This site asks an antibody to handle two kinds of chemistry side by side: helices that mix charged and greasy side chains, and loops rich in proline, serine and threonine. Covering such a surface means burying nonpolar groups without stranding polar ones. The target is an Escherichia coli protein containing a bacteriophage T7-like Gp4 primase/helicase N-terminal domain. All structures and binding effects here are computed, not measured.

Target sequence: MHTKTNTTHARSYILAVVKAAEGQWPLILPRLVIDVPPVGQGGPCPACGGDDRFTFDDKEGRGTFICRKCPDETDAYYQAGDGLELVRRVASVRFGSPVSTYQAARLVGNVLGIVEATPTQGAI

Starting antibody Fv: VH: EVQLVESGGGLVQPGGSLRLSCAASGFTISEHEMNWVRQAPGKGLEWVSYISQNRRKIYYADSVKGRFTISRDNAKNSLYLQMNSLRAEDTAVYYCARDVFDEYTNQPFGHWGQGTLVTVSS VL: DIQLTQSPSSLSASVGDRVTITCQASQDVGFFLNWYQQKPGKAPKLLIYDENLRHTGVPSRFSGSGSGTDFTFTISSLQPEDIATYYCQQNYSYHHRTFGGGTKVEIK

Predicted starting complex, target first:
Amino acid sequence: MHTKTNTTHARSYILAVVKAAEGQWPLILPRLVIDVPPVGQGGPCPACGGDDRFTFDDKEGRGTFICRKCPDETDAYYQAGDGLELVRRVASVRFGSPVSTYQAARLVGNVLGIVEATPTQGAI
Amino acid sequence: EVQLVESGGGLVQPGGSLRLSCAASGFTISEHEMNWVRQAPGKGLEWVSYISQNRRKIYYADSVKGRFTISRDNAKNSLYLQMNSLRAEDTAVYYCARDVFDEYTNQPFGHWGQGTLVTVSS
Amino acid sequence: DIQLTQSPSSLSASVGDRVTITCQASQDVGFFLNWYQQKPGKAPKLLIYDENLRHTGVPSRFSGSGSGTDFTFTISSLQPEDIATYYCQQNYSYHHRTFGGGTKVEIK
């Protein structure tokens, strides 16, 4: 038996949050207690705490980052992504268990005031 | 069909040891976060232990830390709980439970076995 | 550890009644709070996850609300098959997952 989530609703919400977050990542991240170095400067990784392995460059206002030596749940050490992925990674470390992209979007959406509508149950 | 079947429960004296098994079918156990949860007779649910997919994160409730060890055997598609230094308060039905997780959902304890009873009594 | 306090510990209600169960966390857990139903003699099953999301197949009479430290689980119109014990559970803890003490629901 497998439980399935209505992926259309979840995908639409994620996209709305990502779009609303464009240009806002320097304001969003502190509200989630995620400390990044100034744009373009290296510094400690907010997920793993490693020194001088992390750069937040916020390309095109997307909240982009690189961490060159930060393990994840799959033991990959080179990590890069947009602001939403950064939130997901930091939250996963803090909670001690995996955080989904949808959960990360809900964290960001709460900061932005984007209310999650009560989802309907769906079939796939 | 996803199934979890616990076994290895029984009567044991205080201070004794017991190993519980949870046989998984319908999915590959090494691809999922797994848990043990217990319920003393007539009482509520108590989370006992967690093991992450890559085994790098293993957590225990304070009440069992140092006495219980969670592990799994990927070749046998099975989860284990080694219980040492058992006490009367460890008497419970023990469930194994799988988290349901993907990009869009995170449902802790989304699938449960039917449990195995451990009785610790002199 | 994050302690979860459920209220009430038990209740009796009539078919069709609105039933409300509360769960209070000892610290802020955001929206990372779940609700489980356990019928007598059976394993628990998930009803509500992440505060207010219904698990697939769960009737719309079951709902969750709240955030932070104060959460509410509601059965809008109690049915005979809803006789069970209900548990809240937090998934915010960096090290642990904890359950509330449970609320036993019976039909008058």
């Amino acid at each position: 038996m497998h439980t399935k989530t209505n992926t259309t609703h979840a995908r639409s919400y994620i996209l709305a949050v990502v779009k609303a977050a464009e240009g806002q990542w320097p304001l969003i991240l502190p509200r989630l207690v995620i400390d990044v170095p100034p744009v373009g400067q290296g510094g400690p990784c907010p997920a793993c705490g490693g020194d001088d392995r992390f750069t937040f460059d916020d390309k095109e206002g997307r909240g982009t980052f690189i961490c060159r030596k930060c393990p994840d749940e799959t033991d990959a050490y080179y990590q890069a992504g947009d602001g939403l992925e950064l939130v997901r990674r930091v939250a996963s470390v803090r909670f001690g268990s995996p955080v989904s992209t949808y959960q990360a979007a809900r964290l960001v959406g709460n900061v932005l005031g984007i209310v999650e509508a009560t989802p309907t149950q769906g079939a796939i | 069909e996803v199934q979890l079947v616990e076994s290895g429960g029984g009567l044991v004296q205080p201070g004794g040891s017991l190993r519980l098994s949870c046989a998984a079918s319908g999915f590959t156990i090494s691809e999922h976060e797994m848990n043990w949860v217990r319920q003393a007779p007539g009482k509520g649910l108590e989370w006992v232990s967690y093991i992450s997919q890559n085994r790098r994160k293993i957590y225990y409730a304070d009440s069992v830390k140092g006495r219980f060890t969670i592990s799994r055997d990927n070749a046998k598609n099975s989860l284990y709980l080694q219980m040492n230094s058992l006490r009367a308060e460890d008497t419970a039905v023990y469930y194994c439970a799988r988290d349901v997780f993907d990009e869009y959902t995170n449902q802790p304890f989304g699938h449960w076995g039917q449990g195995t009873l451990v009785t610790v009594s002199s | 550890d994050i302690q979860l306090t459920q209220s009430p510990s038990s209740l009796s209600a009539s078919v069709g009644d609105r039933v409300t169960i509360t769960c209070q966390a000892s610290q802020d857990v955001g929206f990372f709070l779940n609700w489980y139903q356990q019928k007598p003699g059976k394993a628990p099953k998930l009803l509500i996850y992440d505060e207010n999301l219904r698990h697939t197949g769960v009737p719309s009479r079951f709902s969750g609300s709240g955030s932070g430290t104060d959460f509410t689980f509601t059965i809008s119109s109690l049915q005979p098959e809803d006789i069970a014990t209900y548990y809240c559970q937090q998934n915010y803890s960096y090290h642990h997952r904890t359950f509330g003490g449970g609320t036993k629901v019976e039909i008058k």

Numbering is sequential along each chain. H: and L: mark the antibody's heavy and light chains, and unprefixed residues belong to the target. Each candidate is compared with the parent sequence, the best design so far, and replaces it only by improving on it.

With H:H32->Y, the predicted hold on the target is far looser than the parent's. This CDR-H1 histidine has no steady target contact, and the variant cannot be placed reliably, so the contacts offer no explanation. Tyrosine's extra bulk may disturb the neighbouring loops.

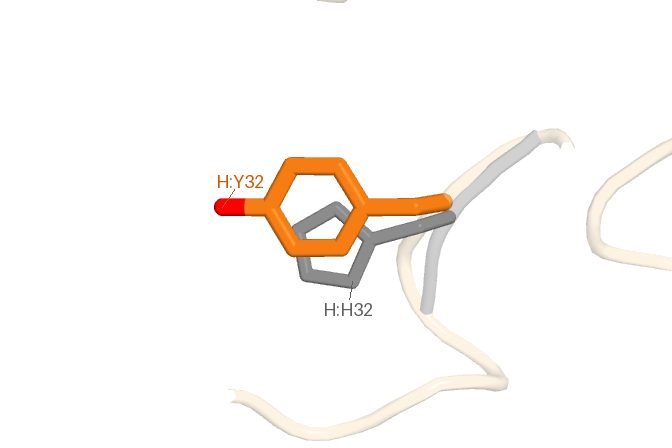
H:H32->Y overlaid on the parent's pose, with no target residue near enough to draw; close-ups show old side chains gray, new ones orange and target residues blue. These views use one predicted model apiece and draw its polar contacts as dashes; the text follows the consensus of the predictions, so the two can differ.

In the computational screen, H:T105->L is predicted to leave binding about unchanged. In CDR-H3, threonine only grazes S100, whereas leucine packs against N6, A10 and Y102. H:Y104 gains backbone hydrogen bonds, but H:E103 loses its bond to T101 and H:F101 leaves V99, so gains and losses may cancel.

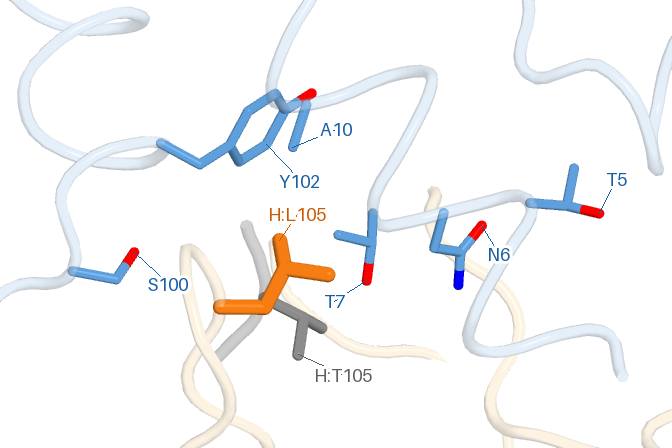
H:T105->L with target N6, A10, S100 and Y102.

The L:D50->V candidate is modelled as a far worse binder than the parent. This CDR-L2 aspartate lies against Q103 and hydrogen-bonds to it, with a backbone bond to R106 as well. The variant has no dependable pose. Valine's side chain cannot hydrogen-bond, and its branching may also strain the loop.

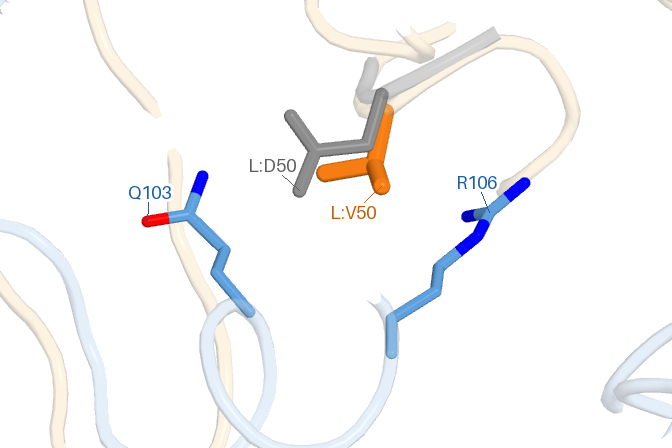
L:D50->V overlaid on the parent's pose, with target Q103 and R106.

The model suggests that H:Y104->A severely hinders recognition. This CDR-H3 tyrosine lies along the helix face formed by T7, A10, R11 and I14 and hydrogen-bonds to R11. A methyl group can replace neither role, which plausibly explains why no convincing complex emerges.

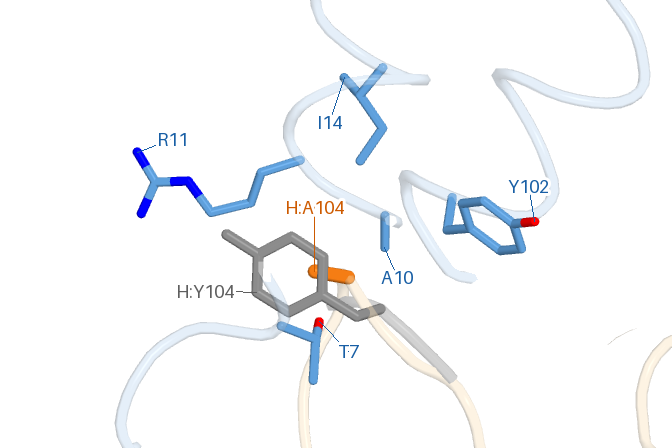
H:Y104->A with target T7, A10, R11 and I14.

Introducing L:G30->L raises the predicted affinity. The CDR-L1 glycine makes no steady contact, while leucine just reaches L107; elsewhere, H:N54 loses its bond to the E73 backbone. So light a touch explains little, though leucine may extend the greasy patch next to L:F31 or stiffen the loop. This becomes the parent sequence.

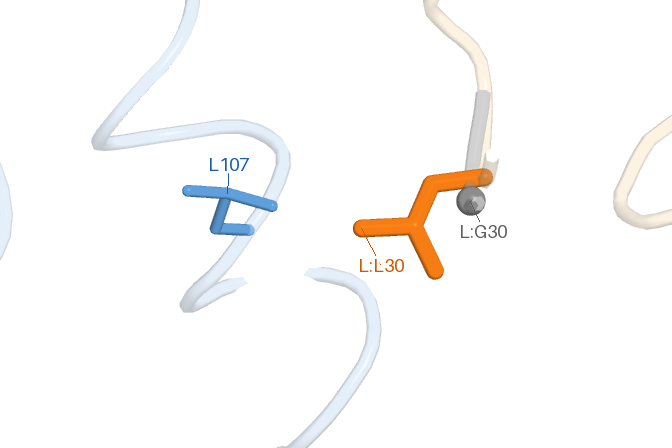
L:G30->L with target L107.

The L:Y92->E candidate is expected to bind about as strongly as its parent. Both side chains pack on F95 from CDR-L3, glutamate presumably through its methylenes, and H:N54 regains E73. An aromatic ring appears optional here, but the parent stays.

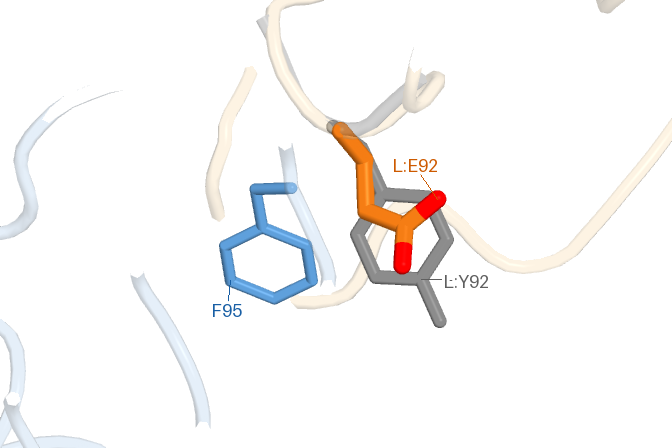
L:Y92->E with target F95.

Judged against the parent, H:Y59->E gives a modelled hold that is neither firmer nor looser. The CDR-H2 tyrosine hydrogen-bonds to the G96 backbone. Glutamate has no lasting contact, and L:F32 slips off L107, so neither interaction seems to carry much weight.

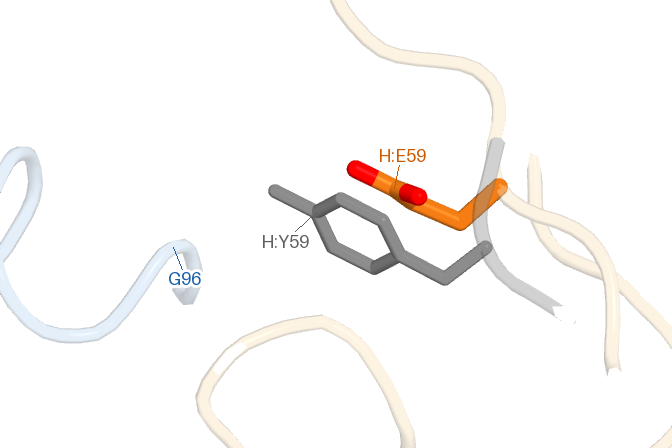
H:Y59->E with target G96.

L:R54->L is predicted to make little difference to binding. The CDR-L2 arginine skims N6, P119 and T120; leucine packs on Q121 and bonds to N6 through its backbone. That bond needs no particular side chain, and the target's tail may be too mobile to reward packing at Q121.

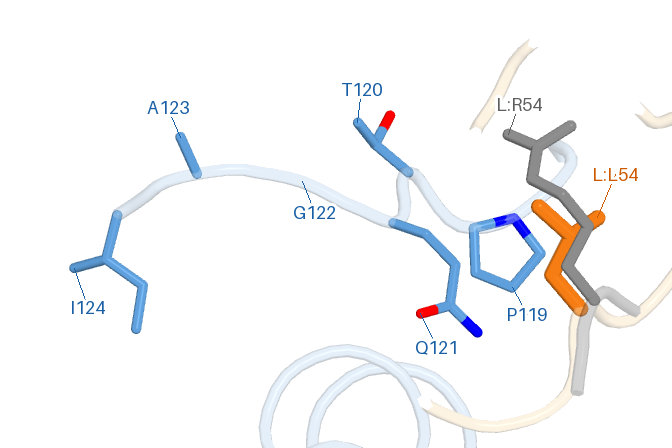
L:R54->L with target P119, T120 and Q121.

By prediction, L:R97->K is about as good a binder as the parent. Neither residue at this CDR-L3 position makes steady contact with the target, although L:Y94 now rests on G96. Lysine keeps the positive charge, so the local chemistry changes little.

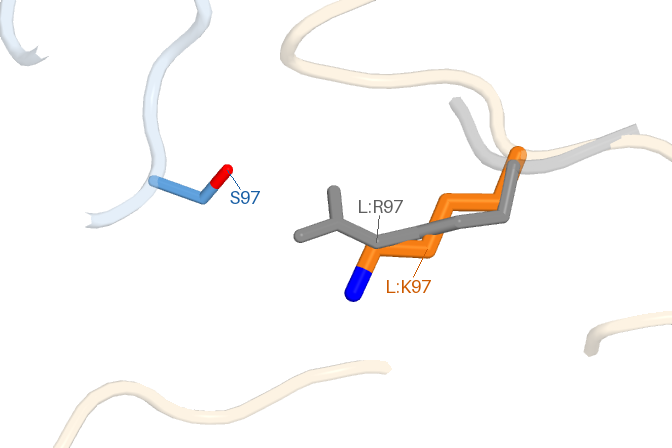
L:R97->K with target S97.

The model suggests that L:Y94->F has little effect on recognition. In this parent the CDR-L3 tyrosine brushes F95 and G96. Phenylalanine packs on G96 and S97 and forms a backbone-to-backbone hydrogen bond with F95. The hydroxyl looks dispensable, yet the closer fit earns nothing.

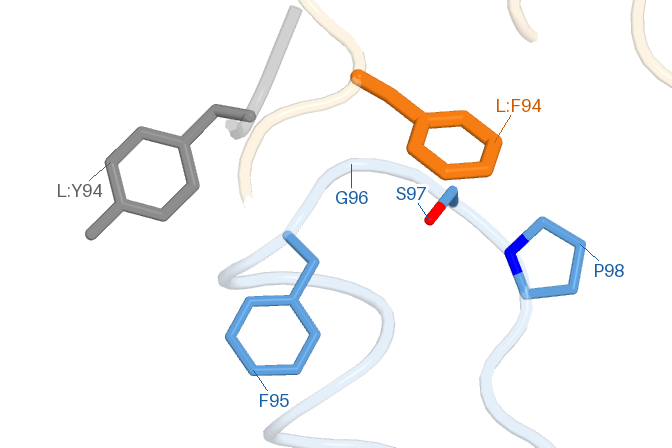
L:Y94->F, with the old binder overlaid on the new pose, beside target F95, G96 and S97.

Introducing H:F101->Y lowers the predicted affinity. Both CDR-H3 rings cover P98, V99 and S100. The hydroxyl adds a hydrogen bond to the V99 backbone, while H:N106 loses its bond to Q103. Stripping water from that hydroxyl may cost more than the new bond repays.

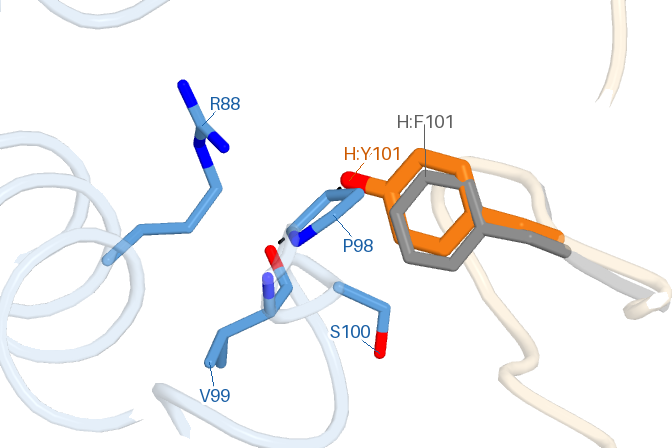
H:F101->Y with target R88, P98, V99 and S100.

Next is L:R97->L, which is computed to bind more strongly than the parent. Leucine has no steady target contact either, but H:Y50 now hydrogen-bonds to S97 and L:R54 to the Q121 backbone, while L:F32 leaves L107. Since lysine was neutral, the benefit may come indirectly from removing positive charge or improving packing within the antibody. The substitution is carried forward.

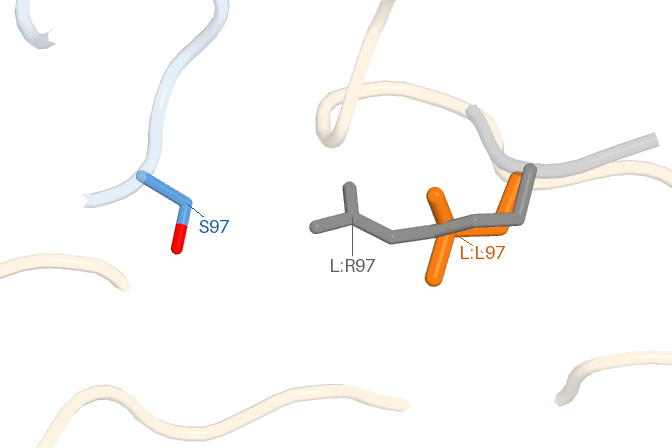
L:R97->L with target S97.

Tried on this new parent, H:T105->L leaves the predicted hold much the same. Leucine again trades a light touch on S100 for packing on N6, A10 and Y102. H:Y104 gains backbone bonds to S100 and Y102, while H:E103 loses those to T101 and Y102. The loop seems to swap one set of contacts for another.

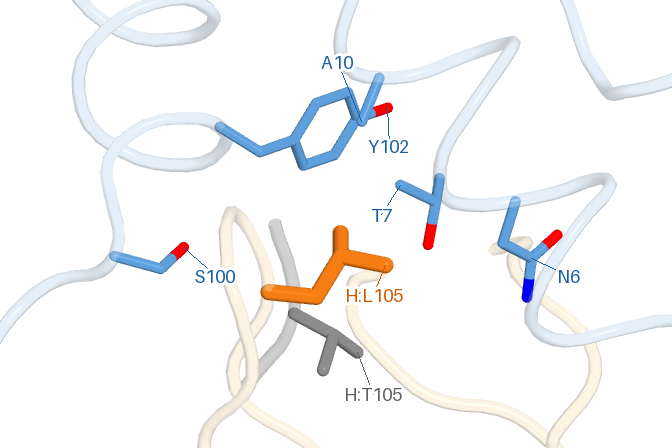
H:T105->L with target N6, A10, S100 and Y102.

Together, H:N106->A/L:N52->F are predicted to strengthen binding. In CDR-H3, alanine gives up asparagine's hydrogen bonds to Q103 and the P98 backbone and only grazes Q103. In CDR-L2, asparagine hardly reaches R106 and T118, whereas phenylalanine packs against R106, E116, T118 and P119. A ring suits proline and the flat face of arginine, so this is a plausible source of the gain, but neither substitution is tested alone. Both enter the parent sequence.

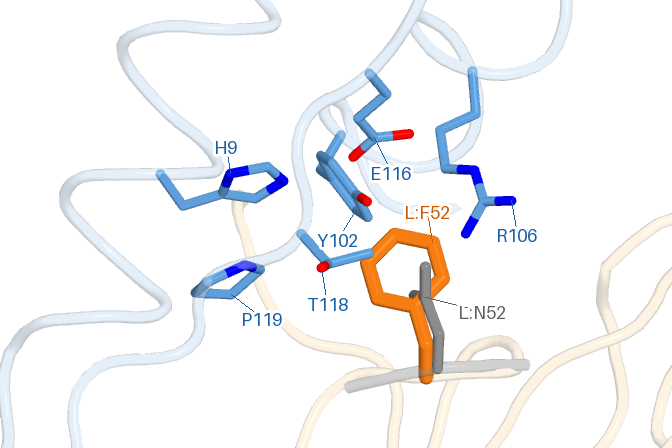
L:N52->F with target H9, R106, E116, T118 and P119.

H:E33->V is modelled as roughly as good a binder as the parent. The CDR-H1 glutamate packs on P98, while the shorter valine only brushes S97. New packing by H:Y50 on S97 and H:N54 on E73 may compensate, and the negative charge appears unnecessary.

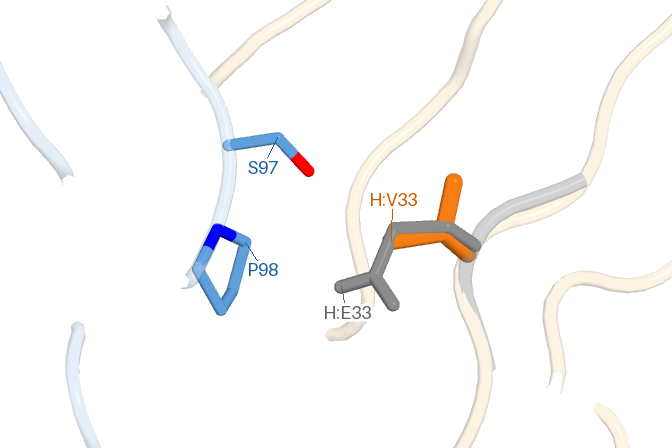
H:E33->V with target S97 and P98.

The model suggests that H:Y104->S greatly hinders recognition. Serine makes only glancing contacts around T7 and A10, losing tyrosine's packing on the helix and its bond to R11. A new salt bridge from H:E103 to R11 does not rescue it. Taken with the alanine result, this suggests that a small side chain fails here even when it carries a hydroxyl.

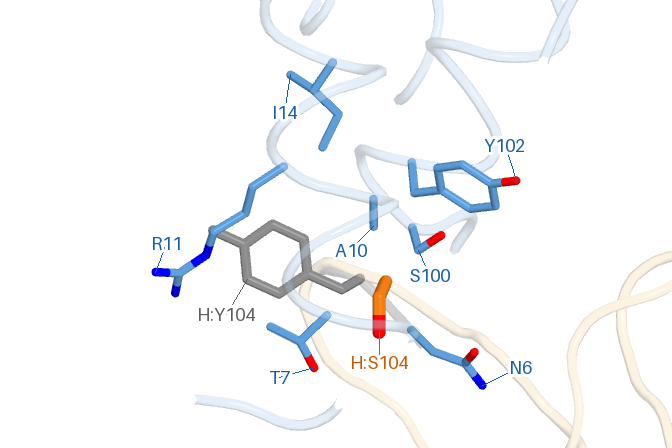
H:Y104->S with target T7, A10, R11 and I14.

Introducing L:E51->W/L:F52->G sharply lowers the predicted affinity. Tryptophan exchanges glutamate's salt bridge with R106 for packing on T118. Glycine abandons the ring's contacts with R106, E116, T118 and P119 and merely skims T120. L:D50 picks up a salt bridge to R106, evidently not enough. Either substitution, or both, could account for the loss.

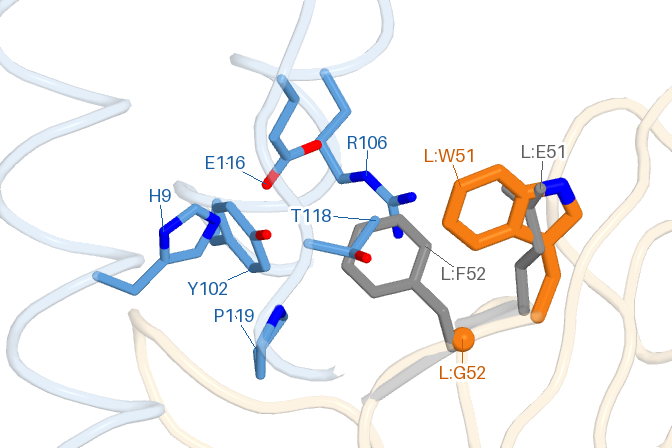
L:E51->W/L:F52->G with target R106, E116, T118 and P119.

The best design overall carries H:N106->A/L:G30->L/L:N52->F/L:R97->L. It is predicted to bind far better than the starting antibody, with a confidently modelled interface.

Final sequence: VH: EVQLVESGGGLVQPGGSLRLSCAASGFTISEHEMNWVRQAPGKGLEWVSYISQNRRKIYYADSVKGRFTISRDNAKNSLYLQMNSLRAEDTAVYYCARDVFDEYTAQPFGHWGQGTLVTVSS VL: DIQLTQSPSSLSASVGDRVTITCQASQDVLFFLNWYQQKPGKAPKLLIYDEFLRHTGVPSRFSGSGSGTDFTFTISSLQPEDIATYYCQQNYSYHHLTFGGGTKVEIK

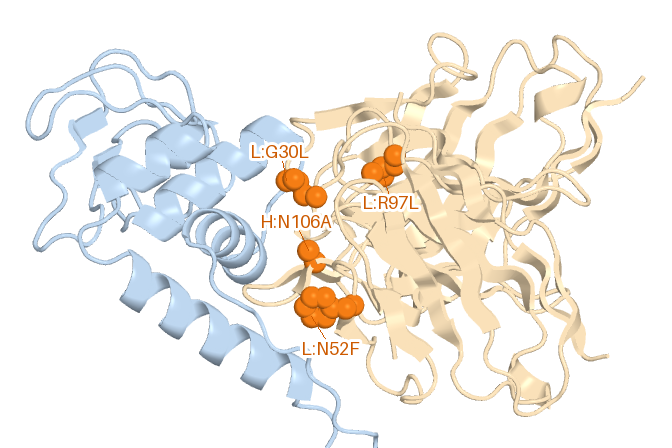
The whole final complex, with the target pale blue, the binder pale orange and side chains that differ from the start as orange spheres.

For this target, the predictions favor aromatic packing supported by well-placed polar groups. They want a large ring at H:104, tyrosine in these designs, across T7, A10, R11 and I14, and phenylalanine at H:101 over the P98 to S100 loop. Around Q103 and R106, they favor aspartate at L:50 together with the pairing of L:E51 for the salt bridge and L:F52 for packing toward P119, accompanied by alanine at H:106. Leucine is preferred at L:30, near L107, and at L:97, where it seems to act indirectly. L:F31 and L:F32 cover the surface around F95, Q103 and L107, though neither is varied.

The models tolerate the substitutions tried at H:33, H:59, H:105, L:54, L:92 and L:94, where extra contacts bring no clear gain. They argue against small residues at H:104, a hydroxyl on the H:101 ring, valine at L:50, tyrosine at H:32, and giving up the L:51 acid and the L:52 ring together.